# Side-chain swaps in a nanobody against pyridoxamine 5'-phosphate oxidase

Target, pyridoxamine 5'-phosphate oxidase: MPTDTFRAIELLGRIPYGRVSASRRALPFTTVTRHLVLDDGRLMLRLHRGYDYHRALDGSVVAYEADNVNSGAADTWSVQFTGTARVAAPAAAERERFGATPRLADGEPFDPVFLRIEPEFVTLHWLTEVPAHHLAHSA

Starting nanobody, numbered sequentially along its chain: QVQLVESGGGLVRTGGSLRLSCAASGSTSDIFLTKWYRQAPGLQREWIATISYFGGTEYASSVEGRFTGSRENEETVYLYLNNLEPEDTAVYYCEVRILFSGKSYWGQGTQVTVSS

All structures and changes in binding described here are computed predictions, not experimental observations.

## F32E, L33I, L99R and G102M

Together, F32E, L33I, L99R and G102M are predicted to make the binder far less sticky toward the target. In the starting design, F32 of CDR1 lies against target I9, D39, D40 and G41, and L33 meets target D39. In CDR3, L99 rests on target F6, while the G102 backbone hydrogen-bonds to target D40.

The mutant has no reliable modelled position, so its contacts are unknown. A glutamate beside two target aspartates plausibly brings repulsion, but four simultaneous swaps leave the cause open. The starting design remains the current lead.

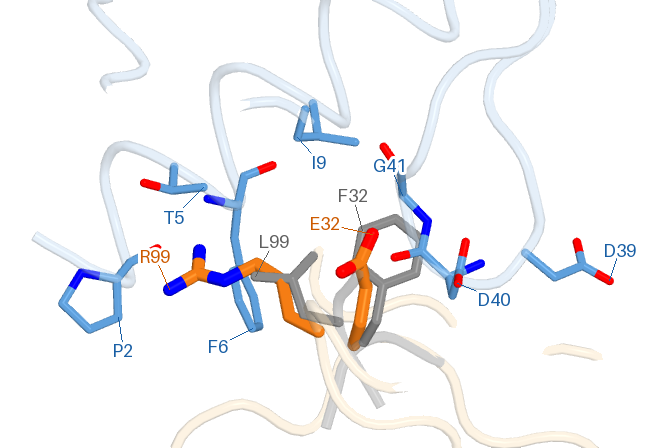
F32E and L99R, laid onto the earlier design's pose near target F6, I9, D39 and D40, with old side chains gray, new ones orange and target residues blue. Throughout, dashed lines are the polar contacts of just the one model drawn; the description keeps to bonds found in a majority of the models.

## L33S, Y53R, I98L and G102D

With L33S, Y53R, I98L and G102D, predicted binding holds about steady. Binder S33 replaces a leucine's contact with target D39 by a hydrogen bond to that residue's backbone. In CDR2, R53 leans on target F6 as the tyrosine did, and L98 in CDR3 only grazes target D40, like the isoleucine before it.

Binder D102 forms a salt bridge with target R42 but sits near the like charge of target D40, effects that may cancel. Elsewhere, binder F32 reaches target V37, K35 settles against target D39, and R97 pairs with target D40. None of these swaps is kept.

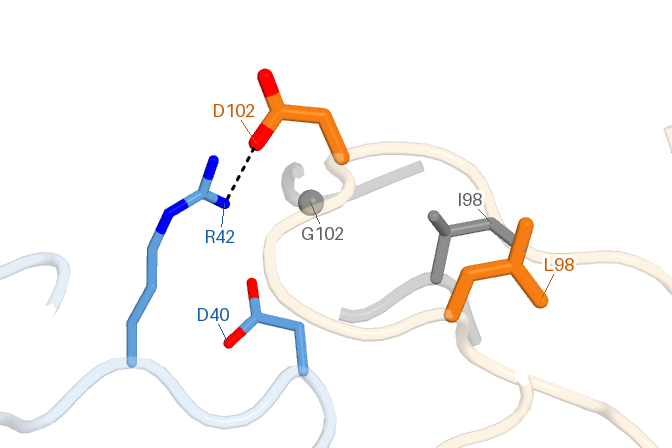
G102D and I98L, shown with target D40 and R42.

## S52N and Y53R

Introducing S52N and Y53R is expected to raise binding to the target. In CDR2, S52 has no lasting contact, whereas N52 just reaches target E10. Binder R53 preserves the tyrosine's contact with target F6.

Arginine can lie along an aromatic ring, and its positive charge may suit a helix that carries target E10, although no new salt bridge appears. The swaps share the credit, and this mutant becomes the current lead.

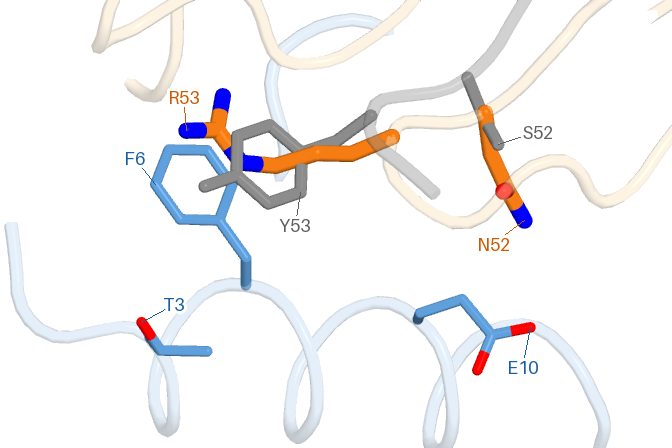
Y53R and S52N, shown with target T3, F6 and E10.

## D30N, G56S, I98L and K103V

Were the binder to take on D30N, G56S, I98L and K103V, the predicted result would be an improvement in binding. Position 30 in CDR1 brushes target F6 before and after, as position 98 does target D40. Positions 56 in CDR2 and 103 in CDR3 make no persistent contact in either form.

The contacts do not explain the gain, which might come from subtler changes in loop shape. All four swaps pass into the current lead.

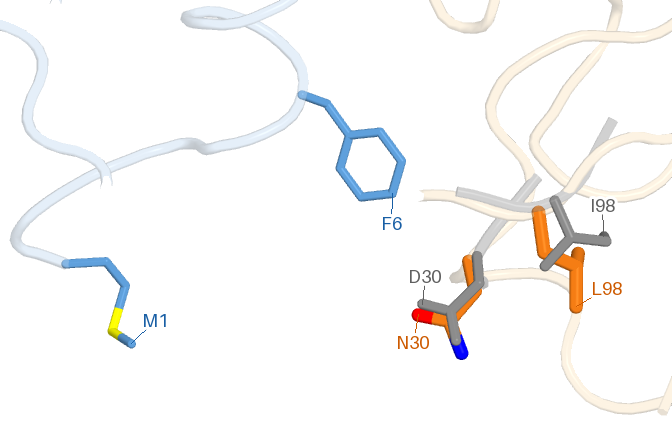
D30N and I98L, shown with target M1 and F6.

## F100G

The predicted outcome for F100G, compared with the current lead, is a large loss of binding. Binder F100 in CDR3 nestles among target T5, I9, G41, R42, E118 and P119, where a helix, a strand and a loop come together. Glycine keeps the backbone-to-backbone hydrogen bond with target D40 but gives up all of that packing.

Because this swap stands alone, it isolates the position. The hydrogen bond is evidently insufficient without a side chain to fill the site, and glycine may also loosen the loop. F100 stays.

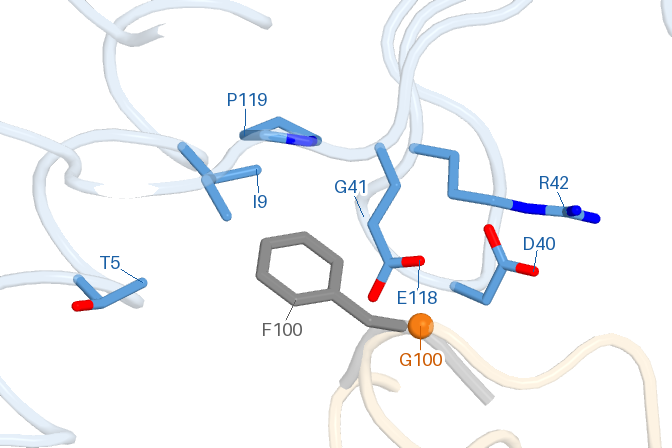
F100G, shown with target T5, I9, D40, G41, R42, E118 and P119.

## L33V, K35R, F54M and L99Y

In the mutant carrying L33V, K35R, F54M and L99Y, predicted recognition of the target is much poorer than in the current lead. The lead's L33 touches target D39, and its K35 forms a salt bridge with the same residue. Binder F54 in CDR2 covers target F6, R7 and E10, with L99 also against F6.

The model cannot place this mutant with confidence. Arginine keeps the charge but alters its geometry, methionine lacks a flat ring, valine is shorter and tyrosine bulkier. Any of these could spoil the fit, and all are discarded.

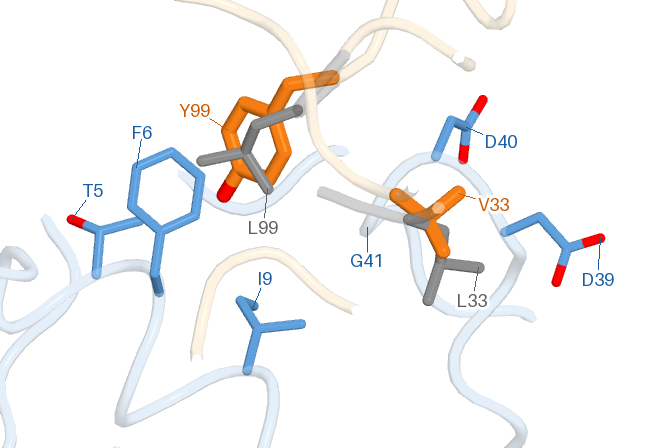
L99Y and L33V, shown with target F6, I9, D39 and D40.

## I31L, F32I, F100H and S101H

The swaps I31L, F32I, F100H and S101H leave the binder far less sticky toward the target in the prediction. Binder I31 and S101 only skim target F6 and D40, respectively. F32, however, spans target F6, I9 and D39 through G41 in the current lead, and F100 fills the adjoining site.

No dependable bound arrangement emerges. Replacing both phenylalanines, one with a branched chain and one with a smaller, more polar ring, is a likely cause, though untested separately. The current lead is unchanged.

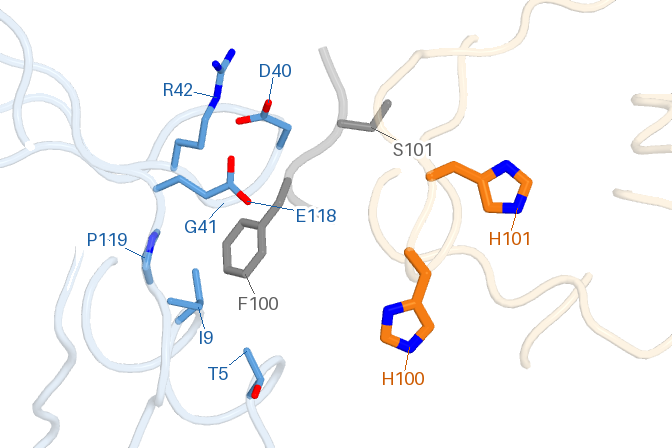
F100H and S101H, laid onto the earlier design's pose near target I9, D40, R42 and P119.

## F32L, R53V, F54W and R97S

With F32L, R53V, F54W and R97S, predicted binding weakens sharply. In the current lead, F32, R53 and F54 all touch target F6, while R97 in CDR3 lies against target D39.

The mutant's position is uncertain, so any explanation is an inference. The first three swaps stay hydrophobic or become so, yet change the shapes around target F6, and serine removes a positive charge beside an acidic loop. The set is dropped.

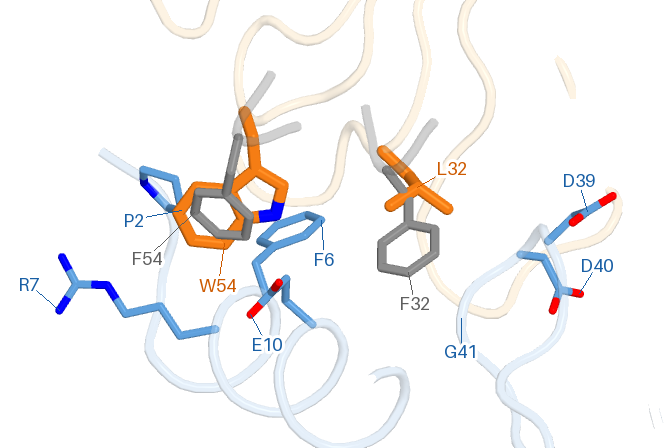
F32L and F54W, shown with target F6, R7, E10, D39 and D40.

## F54D and F100S

Introducing F54D and F100S is expected to lower binding greatly. Binder F54 ordinarily covers the target helix at F6, R7 and E10, and F100 occupies the site between target I9 and P119. Small polar side chains can replace neither surface, and aspartate might also repel target E10.

The model finds no convincing placement. The loss agrees with F100G but cannot establish the separate cost of F54D. Both rings are retained.

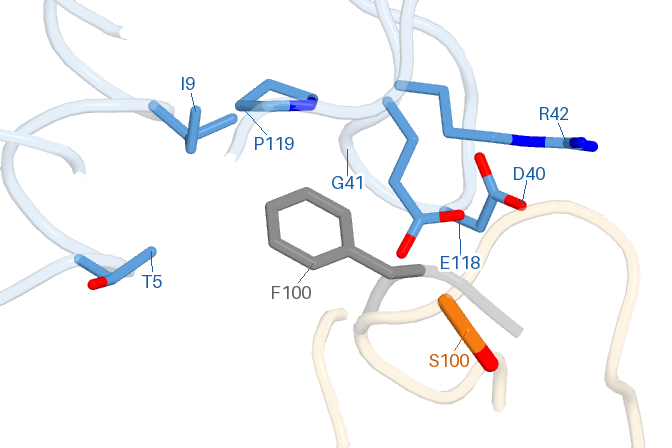
F100S, laid onto the earlier design's pose near target T5, I9, R42 and P119.

## S101D

Were the binder to adopt S101D, the model would predict an improvement in binding. Serine at this CDR3 position lightly touches target D40, and aspartate adds a glancing contact with target R42.

Attraction to that arginine is a reasonable explanation, but no salt bridge appears and target D40 is also close, so the mechanism is tentative. The gain belongs to this single swap, which joins the current lead.

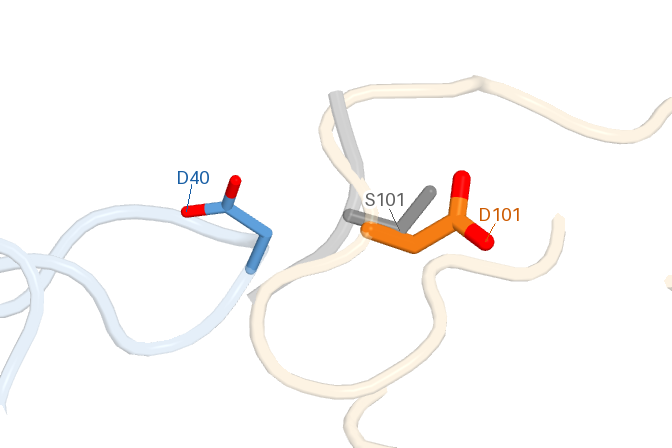
S101D, shown with target D40.

## G102D

Against the current lead, the predicted binding outcome for G102D is a wash. The glycine's backbone hydrogen bond to target D40 gives way to salt bridges with target R42 and R116. However, the new carboxylate sits near target D40, and binder R97 loses its salt bridge with target D39.

The new attractions seem to be offset by repulsion and lost bonds. G102 is kept.

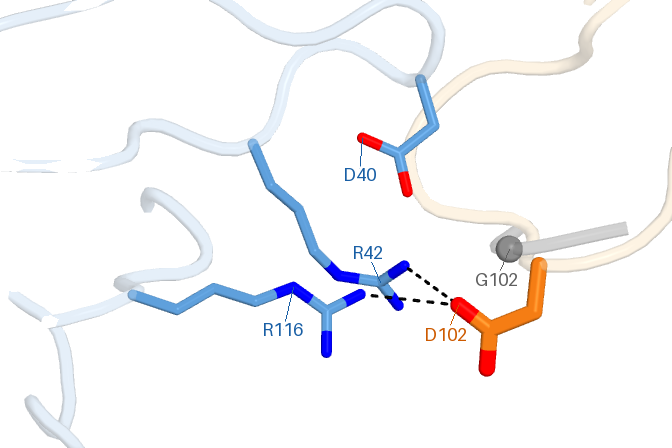
G102D, shown with target D40, R42 and R116.

## T34H and G102D

In the T34H and G102D mutant, predicted recognition of the target roughly equals that of the current lead. Neither threonine nor histidine at CDR1 position 34 makes sustained contact. Binder D102 again pairs with target R42 while crowding the like charge of target D40.

Binder R97 shifts its salt bridge from target D39 to D40, and K35 gains packing against target D39. The charges appear to rearrange without net benefit, and neither swap is adopted.

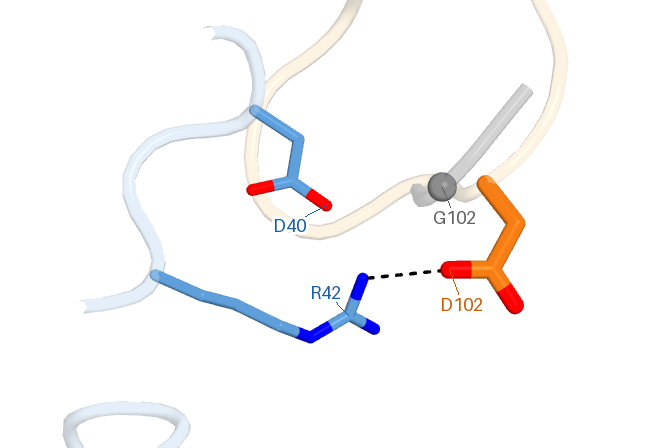
G102D, shown with target D40 and R42.

## N30K, K35S, R53I and R97T

The combination of N30K, K35S, R53I and R97T is predicted to render the binder much less sticky toward the target. In the current lead, N30 grazes target F6 and R53 rests against it, while K35 and R97 both form salt bridges with target D39.

Serine and threonine cannot supply those charges. Losing both partners of target D39 is a plausible cause, but the mutant lacks a trustworthy pose and the other swaps may contribute. The lead stands.

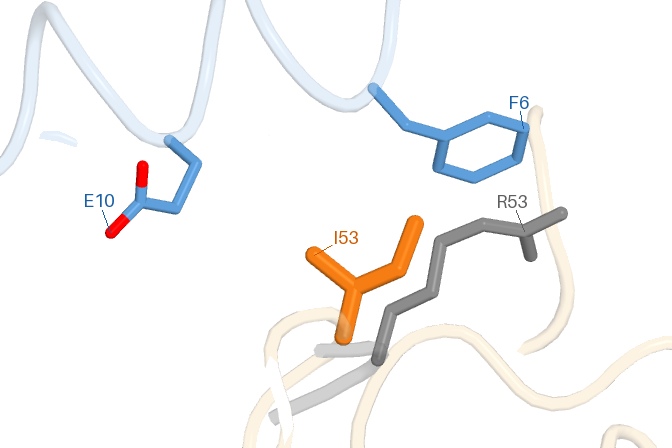
R53I, laid onto the earlier design's pose near target F6 and E10.

## S29Y and R53Y

With S29Y and R53Y, predicted binding weakens greatly. Tyrosine at CDR1 position 29 skims target F6 just as serine did, and the restored Y53 lies against F6 as arginine did. Binder F32 loses its contact with target V37.

These small differences do not account for so large a drop. A preference for R53 would fit the earlier gain with S52N and Y53R, but the added bulk at position 29 could also be responsible. Neither swap is kept.

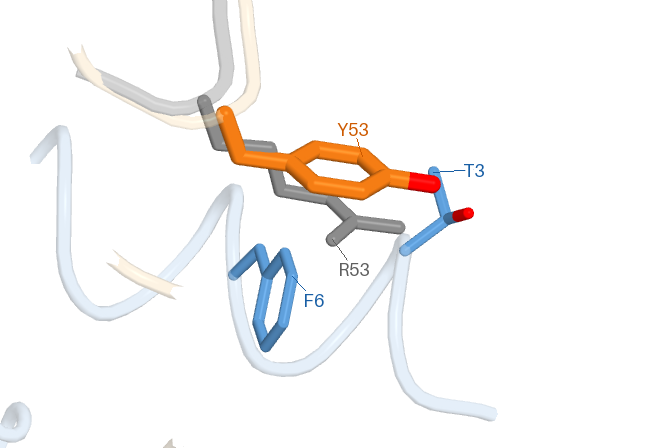
R53Y, shown with target T3 and F6.

## E58D and D101S

Introducing E58D and D101S is expected to lower binding to the target. Position 58 in CDR2 has no consistent contact with either acidic side chain. Returning position 101 to serine removes the light touch on target R42, and binder F32 again loses target V37.

This mirrors the gain from S101D alone and supports aspartate there, although E58D may play a part. The current lead is retained.

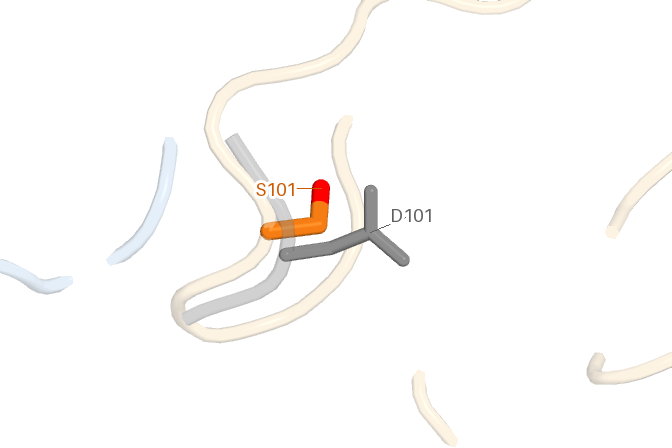
Close-up of D101S, with no target residue near enough to be drawn.

## What the target wants from a binder

The best design carries D30N, S52N, Y53R, G56S, I98L, S101D and K103V. It is predicted to bind far better than the starting nanobody, with a confidently modelled interface.

Final sequence: QVQLVESGGGLVRTGGSLRLSCAASGSTSNIFLTKWYRQAPGLQREWIATINRFGSTEYASSVEGRFTGSRENEETVYLYLNNLEPEDTAVYYCEVRLLFDGVSYWGQGTQVTVSS

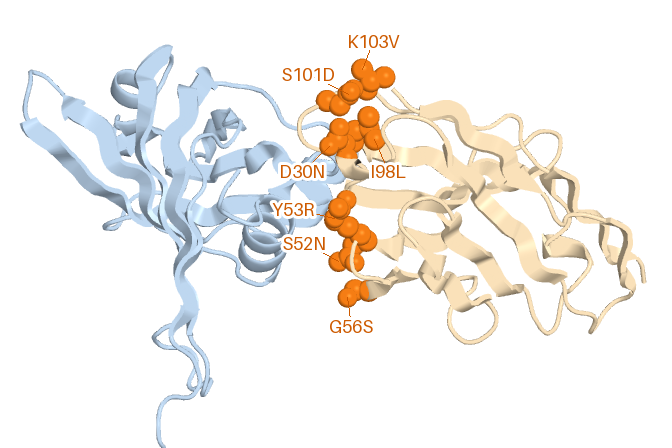
The whole final complex, with the target pale blue, the binder pale orange and side chains that differ from the start as orange spheres.

The predictions favor an aromatic core flanked by complementary charges. Binder F100 has the clearest support, filling the site around target I9, R42 and P119 while its backbone bonds to target D40 and R42. Binder F32 bridges the target helix and acidic loop, and F54, L99 and R53 gather around target F6. Positive side chains at binder positions 35 and 97 pair with target D39. Support for these positions other than 100 comes from contacts and combined swaps.

At the edge of the interface, the predictions favor aspartate at binder position 101 and the pairing of N52 with R53, while aspartate at 102 brings no net gain despite its salt bridges. They disfavor shrinking F100, and also combinations that replace the other interface phenylalanines or strip away the positive charges facing target D39.